# Substitutions in a minibinder against Bridging integrator 3

Target, Bridging integrator 3 from jawed vertebrates (possibly a single domain): MSWIPFKIGQPKKQIVPKTVERDFEREYGKLQQLEEQTKRLQKDMKKSTDADLAMSKSAVKISLDLLSNPLCEQDQDFLNMVTALDMAMKRMDAFNQEKVNQIQKTVIEPLKRFGSVFPSLNMAVKRREQALQDYRRLQAKVEKYEEKEKTGPVLAKLHQGPILRPEKSCDLCRKTSRPRTSSSWMRCHGSTAAALTTSSPALSP

Starting binder, 83 residues: MKLEELIELVIELFEVDKKLLKAQVRLFRRFEKRVEDGDPPDSDDEDEDEEDFKEIKKLLKLNSKLSSKILDILKEEEEEAES

The predicted pose of the binder on its target:
């Protein structure tokens, strides 16, 4: 594999290259933006649908109260006006109920499912960052012991070889800490995105 | 007289709701595409998202104003009919 062992000229460099760290930070930033957008979309869609239902329900109640007014028996013009008003309010309420039902099924429920994956993803990122910290602590320990061995004639702590083998610690941490692209995380949850896509054309009233 | 005003307000409310739904769907489709492609948002995408959120907020506010007007007029008619 590498031409030179660790202790001579082999770079003891970062096991995780800086380009991989930058790619991970960019991908994690995208996930954080998606999480925030999901929360904002869900909140705004729910606020919109709640307001529609509350308004039309109140309007129907008022028109029903007007139909109960004794003037409906005494004044034909009043009865005609209130009857037309009641029909319009009931029609507005029926439209709002169908619109909300469709939005609930085709947008809000999929957004909730998509949003429920972010806690798991955030925990995985935290585990990755913890493993990277642990790995870097171990790498720094190994470098410190190797430099002390290199200056060996000095007060050498010449017990046998460092317990920490950089290749083994590095490989284990690297395997655990290796960043995942956001596309692999998105593929795990692609069924949610597919449901959202197929739902959009069905929103036509 | 008040019936004509109510009908005009209801028509205006439907137009606001139509614009609101269009903005919400536009933002949702951009979100879907972002998720499916795995592409990072650039600064133009972020600006478009924020413009859509601002439009949604403005339209929700207008929806609330029109809804309140309709309910106020309905309540006023109810009170006049009871006196």
């Amino acid at each position: 594999m590498s031409w030179i062992p660790f202790k001579i000229g082999q770079p003891k460099k970062q096991i995780v290259p800086k380009t991989v760290e930058r790619d991970f930070e960019r991908e994690y930033g995208k996930l954080q933006q998606l999480e925030e957008q999901t929360k904002r979309l869900q909140k705004d869609m729910k606020k919109s649908t709640d307001a529609d239902l509350a308004m039309s329900k109140s309007a129907v109640k008022i028109s029903l109260d007007l139909l109960s007014n004794p003037l409906c028996e005494q004044d034909q013009d009043f009865l005609n006006m209130v009857t037309a008003l009641d029909m319009a309010m009931k029609r507005m309420d029926a439209f709002n109920q169908e619109k909300v039902n469709q939005i609930q099924k085709t947008v809000i429920e999929p957004l909730k499912r998509f949003g429920s994956v972010f806690p798991s993803l955030n925990m995985a990122v935290k585990r990755r960052e913890q493993a990277l910290q642990d790995y870097r602590r171990l790498q720094a320990k190994v470098e410190k012991y190797e430099e002390k061995e290199k200056t060996g004639p000095v007060l050498a702590k010449l017990h046998q070889g460092p317990i920490l083998r950089p290749e083994k610690s590095c490989d284990l941490c690297r395997k655990t800490s290796r960043p995942r692209t956001s596309s692999s995380w998105m593929r795990c949850h692609g069924s949610t995105a597919a449901a959202l896509t197929t739902s959009s054309p069905a929103l036509s009233p | 007289m008040k019936l004509e005003e109510l009908i005009e307000l209801v028509i205006e409310l439907f137009e606001v709701d139509k614009k609101l739904l269009k903005a919400q769907v536009r933002l949702f489709r951009r979100f879907e595409k972002r998720v499916e492609d795995g592409d990072p948002p650039d600064s133009d995408d972020e600006d478009e998202d924020e413009e859509d959120f601002k439009e949604i907020k403005k339209l929700l506010k207008l929806n609330s104003k029109l809804s309140s007007k309709i309910l106020d007029i309905l309540k006023e008619e109810e009170e006049e009919a009871e006196s």

All structures and binding effects described here are computed, and none is measured.

The site runs along target helices, where hydrophobic residues such as L34, L41, M55, L85, M92 and V107 lie among charged ones such as K30, R40, D44, D52 and K99. The binder lays two helices, joined by a loop, along this surface. Each mutant is built from, and compared with, the best design so far, called the working design.

## 1. E50→L and L71→F

In binder helix 2, E50 forms a salt bridge with target R40, and L71 rests against target M55, S58 and A59. Swapped into the working design, the pair severely impairs predicted binding and is dropped.

The mutant cannot be placed reliably on the target. Leucine cannot form the salt bridge, and phenylalanine may be too bulky at 71, but their effects cannot be separated.

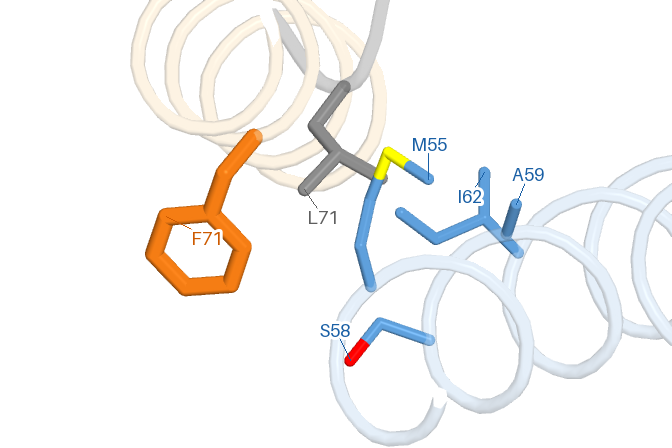
Binder L71→F, with the old side chain gray, the new one orange, and target M55, S58, A59 and I62 blue. Here and below, any dashes link polar atoms that lie close in one sampled model; a bond that most other predictions lack is treated as absent in the text.

## 2. D17→N and L71→K

Binder D17, in helix 1, pairs with target K99 but sits near the like-charged D52. Binder L71 covers target M55, S58 and A59. In the computational screen, these substitutions are predicted to weaken binding, so neither is kept.

No dependable pose emerges. Asparagine removes a repulsion at the price of a salt bridge, while lysine brings charge to an uncharged patch. Either could be responsible.

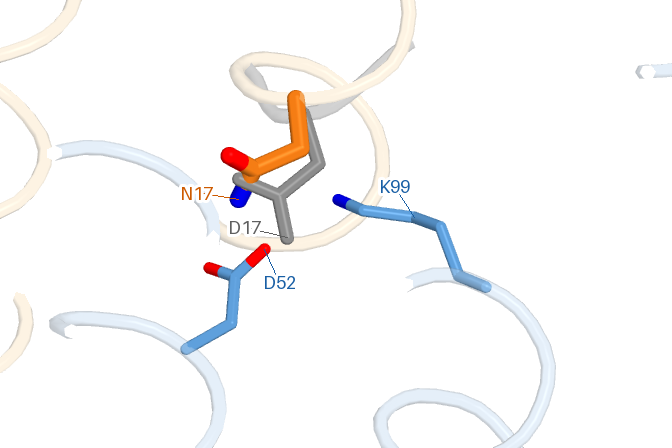
Binder D17→N near target D52 and K99, with the mutant laid onto the earlier pose.

## 3. Q24→F and D39→Y

Binder Q24, in helix 1, touches target M45, while D39 in the binder loop has no lasting contact. When both are replaced, modelled binding drops sharply, and the starting design stays.

The mutant's position on the target is uncertain, so contacts cannot explain the loss.

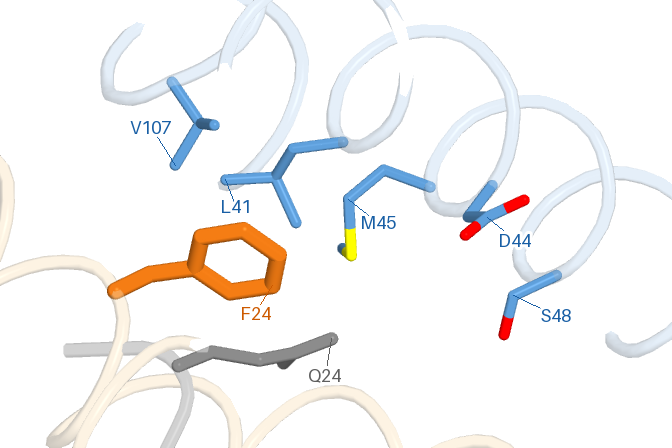
Binder Q24→F among target L41, D44, M45, S48 and V107.

## 4. L13→Y and P40→L

Binder L13, in helix 1, only grazes target M55 and M92, and loop residue P40 leans on target K30. With these substitutions, predicted binding comes out stronger, and the mutant becomes the working design.

Y13 packs against both methionines and hydrogen-bonds to target D52 and N96, while L40 meets target L31. The binder shifts, gaining a salt bridge from its E46 to target K30 and losing a hydrogen bond from its D49 to target Q37. Tyrosine plausibly suits this mixed patch by offering both a ring and a hydroxyl, though this mutant cannot apportion the credit.

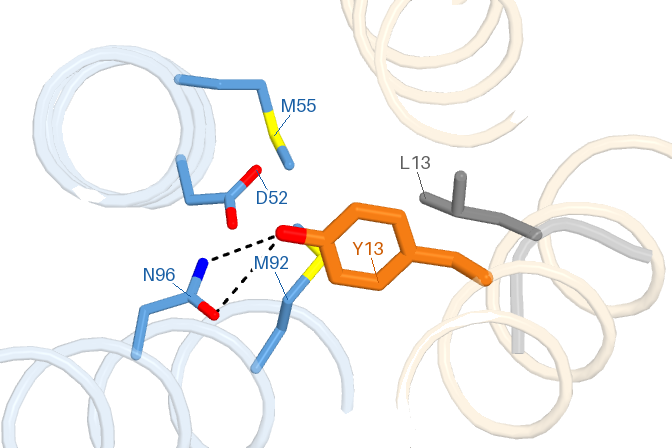
Binder L13→Y among target D52, M55, M92 and N96.

## 5. F28→I

Binder F28, in helix 1, now contacts target L41, V107 and L111. F28→I improves predicted binding and is carried forward.

I28 keeps target V107 and L111 and trades L41 for P110. The pose shifts again: binder Q24 reaches target V107, binder Y13 settles against target N96, and binder D17 escapes its repulsion with target D52. The smaller side chain may let the whole helix seat better.

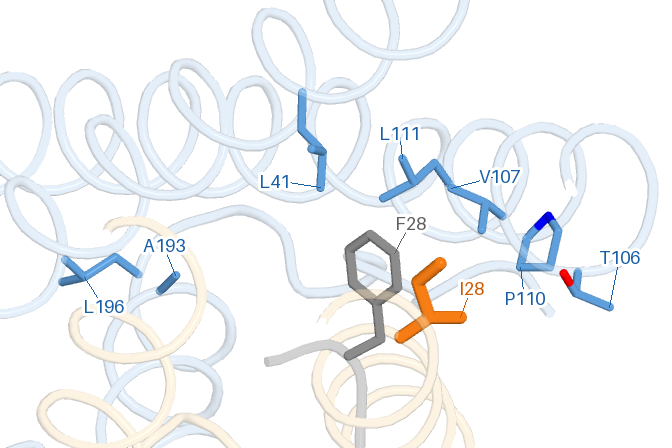
Binder F28→I with target residues including L41, V107, P110 and L111.

## 6. K57→Y

Binder K57, in helix 2, lies near another positive charge, target R40. Introduced into the working design, K57→Y boosts computed binding and is retained.

Y57 lies against target L41 and D44 and hydrogen-bonds to D44. The gain probably combines relief of the repulsion with these new contacts.

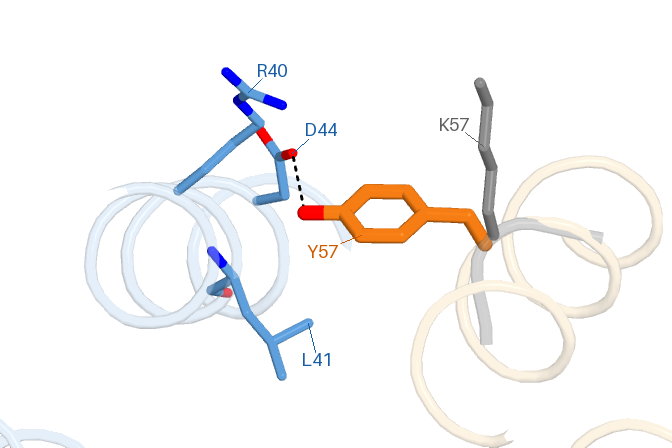
Binder K57→Y beside target R40, L41 and D44.

## 7. L74→F

Binder L74, in helix 2, nestles among target A59, I62, L85 and M89. The screen predicts that L74→F greatly weakens binding, so leucine stays.

F74 touches the same residues, so the contacts alone do not explain the result. A rigid, larger ring may fit poorly in a space that suits leucine.

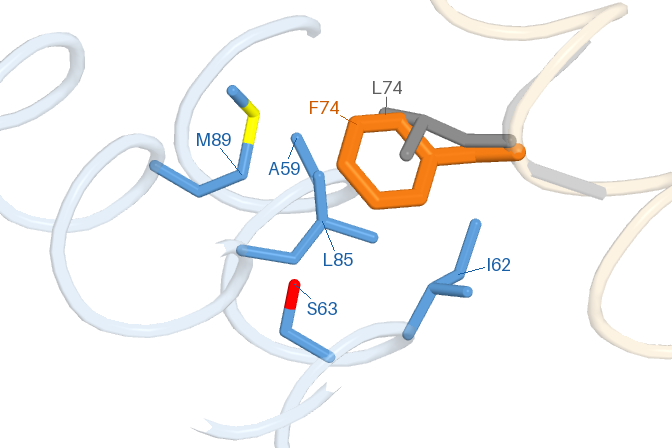
Binder L74→F among target A59, I62, S63, L85 and M89, with the old binder laid onto the new pose.

## 8. L27→Y

Binder L27, in helix 1, just brushes target L41. With tyrosine tried here, binding falls according to the model, and the substitution is set aside.

Y27 does engage target L41, but binder I56 loses that same partner and binder F53 loses target L34. The ring may win its contact at its neighbours' expense.

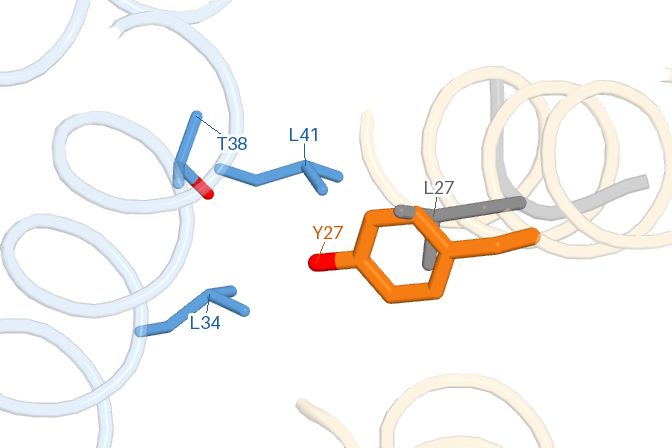
Binder L27→Y near target L34, T38 and L41.

## 9. E46→D and E82→D

In binder helix 2, E46 packs and forms a salt bridge with target K30, close to the like-charged target E27. Binder E82, at the far end, scarcely reaches target N69. With both shortened, predicted binding comes out about equal, and the working design stands.

D46 keeps the K30 interactions, and D82 hydrogen-bonds to N69. A bond at the edge of an interface may add little because water competes for it.

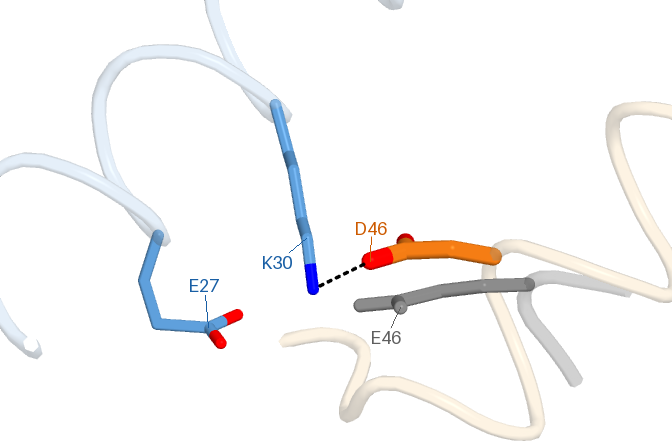
Binder E46→D beside target E27 and K30.

## 10. E78→N

Binder E78, late in helix 2, touches target I62 and lies near the negative target D65. E78→N has essentially no effect on predicted binding and is not adopted.

N78 sheds the repulsion and contacts target I62 and L66, and binder K75 also reaches I62. These apparent gains bring no clear benefit, suggesting that the repulsion costs little.

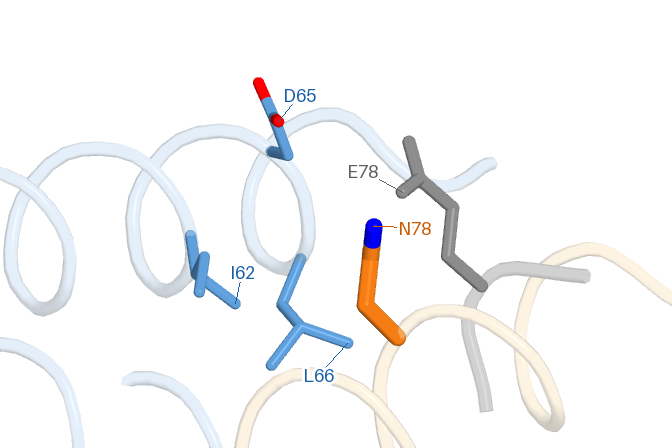
Binder E78→N near target I62, D65 and L66.

## 11. F53→W and L60→P

In binder helix 2, F53 sits against target L34, Q37 and L41, and L60 against target M45. Placed in the working design, the pair badly impairs modelled binding and is discarded.

W53 retains only L41, and P60 makes no stable contact. Farther away, binder Y13 loses its hydrogen bond to target N96. Proline lacks the backbone NH that a helix needs and probably distorts it, though tryptophan's bulk may contribute.

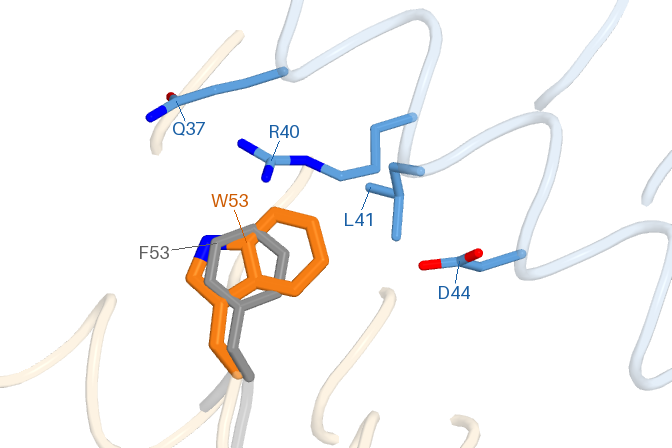
Binder F53→W near target Q37, R40, L41 and D44, with the old binder laid onto the new pose.

## 12. F31→A and F53→L

Binder F31, in helix 1, packs against target L34, L111 and F114, while binder F53 covers target L34, Q37 and L41. The screen predicts weaker binding for this mutant, so both phenylalanines remain.

The pose shifts, leaving A31 in faint contact with target L196 and L53 with target L41. The smaller side chains probably leave hydrophobic surface uncovered, but each one's share is unknown.

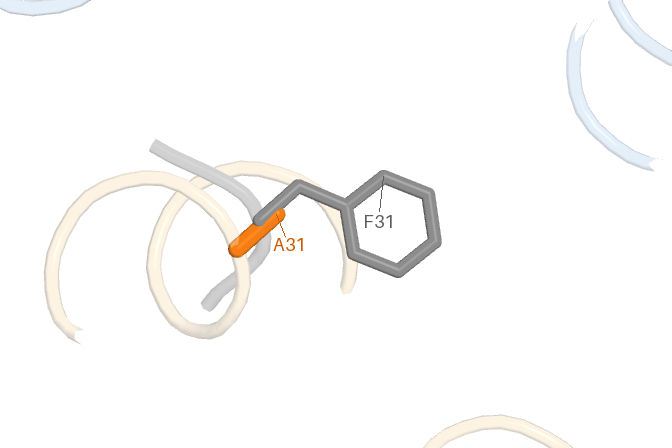
Binder F31→A, with the old binder laid onto the new pose and no target residue close enough to draw.

## 13. S67→T

Binder S67, in helix 2, touches target M55. When threonine is tried, modelled binding holds steady, and serine is kept.

T67 still meets M55, while binder L71 loses target A59. The extra methyl group seems tolerated without being useful.

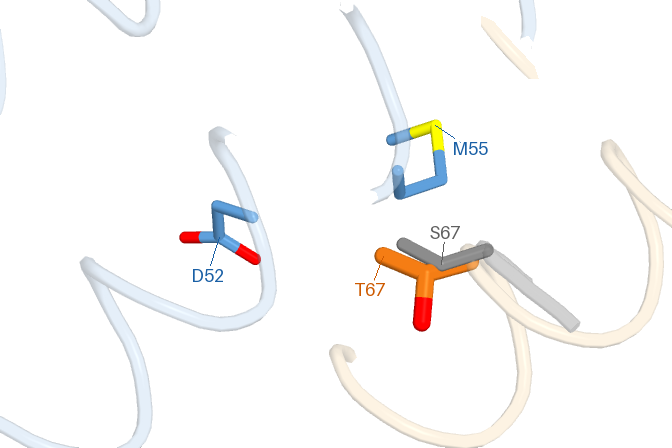
Binder S67→T beside target D52 and M55.

## 14. Y13→S

Binder Y13 hydrogen-bonds to target D52 and N96 and packs against target M55 and M92. With Y13→S, predicted binding comes out weaker than for the working design, which keeps its tyrosine.

S13 holds no steady contact, and binder F14 loses target M92. Serine has a hydroxyl but apparently lacks the reach and packing surface. This single substitution supports a contribution from Y13 itself.

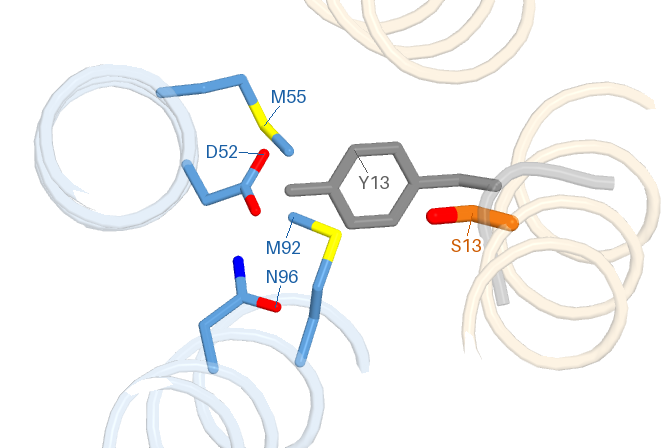
Binder Y13→S among target D52, M55, M92 and N96.

## 15. E46→D

Binder E46, paired with target K30 and close to target E27, is now changed alone. E46→D leaves predicted binding about the same and is not carried forward.

D46 preserves both the salt bridge and the repulsion, which probably explains why its shorter length matters little.

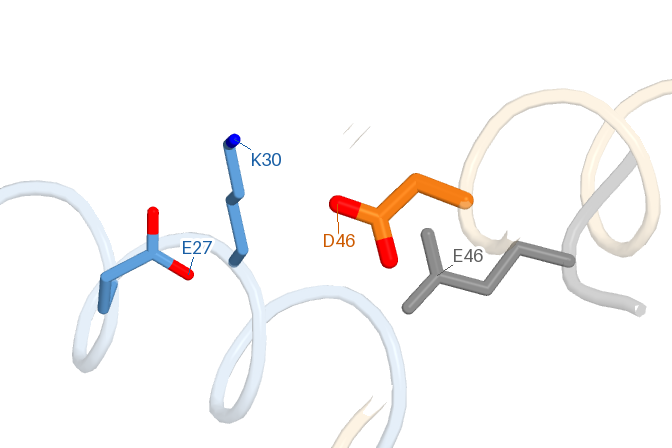
Binder E46→D with target E27 and K30.

## What this target wants from a binder

The best design is mutant 6, which carries L13→Y, F28→I, P40→L and K57→Y. It is predicted to bind far better than the starting design, with a confidently modelled interface.

Final sequence: MKLEELIELVIEYFEVDKKLLKAQVRLIRRFEKRVEDGDLPDSDDEDEDEEDFKEIYKLLKLNSKLSSKILDILKEEEEEAES

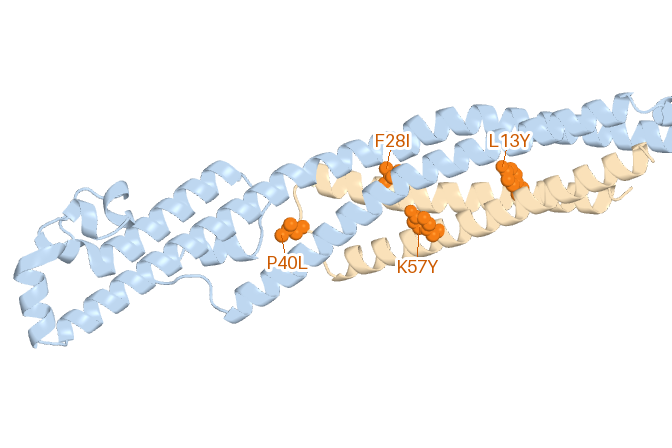
The final complex, with the target pale blue, the binder pale orange, and side chains that differ from the start as orange spheres.

The predictions favor hydrophobic packing along both binder helices, with tyrosine where nonpolar surface adjoins a hydrogen-bond partner. Binder Y13 serves target M55, M92, D52 and N96 in this way, and binder Y57 serves target L41 and D44. Elsewhere, fit seems to count more than size: isoleucine is favored over phenylalanine at binder position 28, and leucine strongly so at 74.

The predictions also favor keeping binder F31, F53 and L71 on their hydrophobic patches and D17 paired with target K99, although these are only changed in double mutants. Binder L40 is likewise never tested alone. Binder positions 46, 67, 78 and 82 tolerate the modest substitutions tried.

The features to avoid, by these predictions, are a positive charge at binder position 57 beside target R40, a small side chain at 13, bulky rings at 27 or 74, and probably proline within helix 2.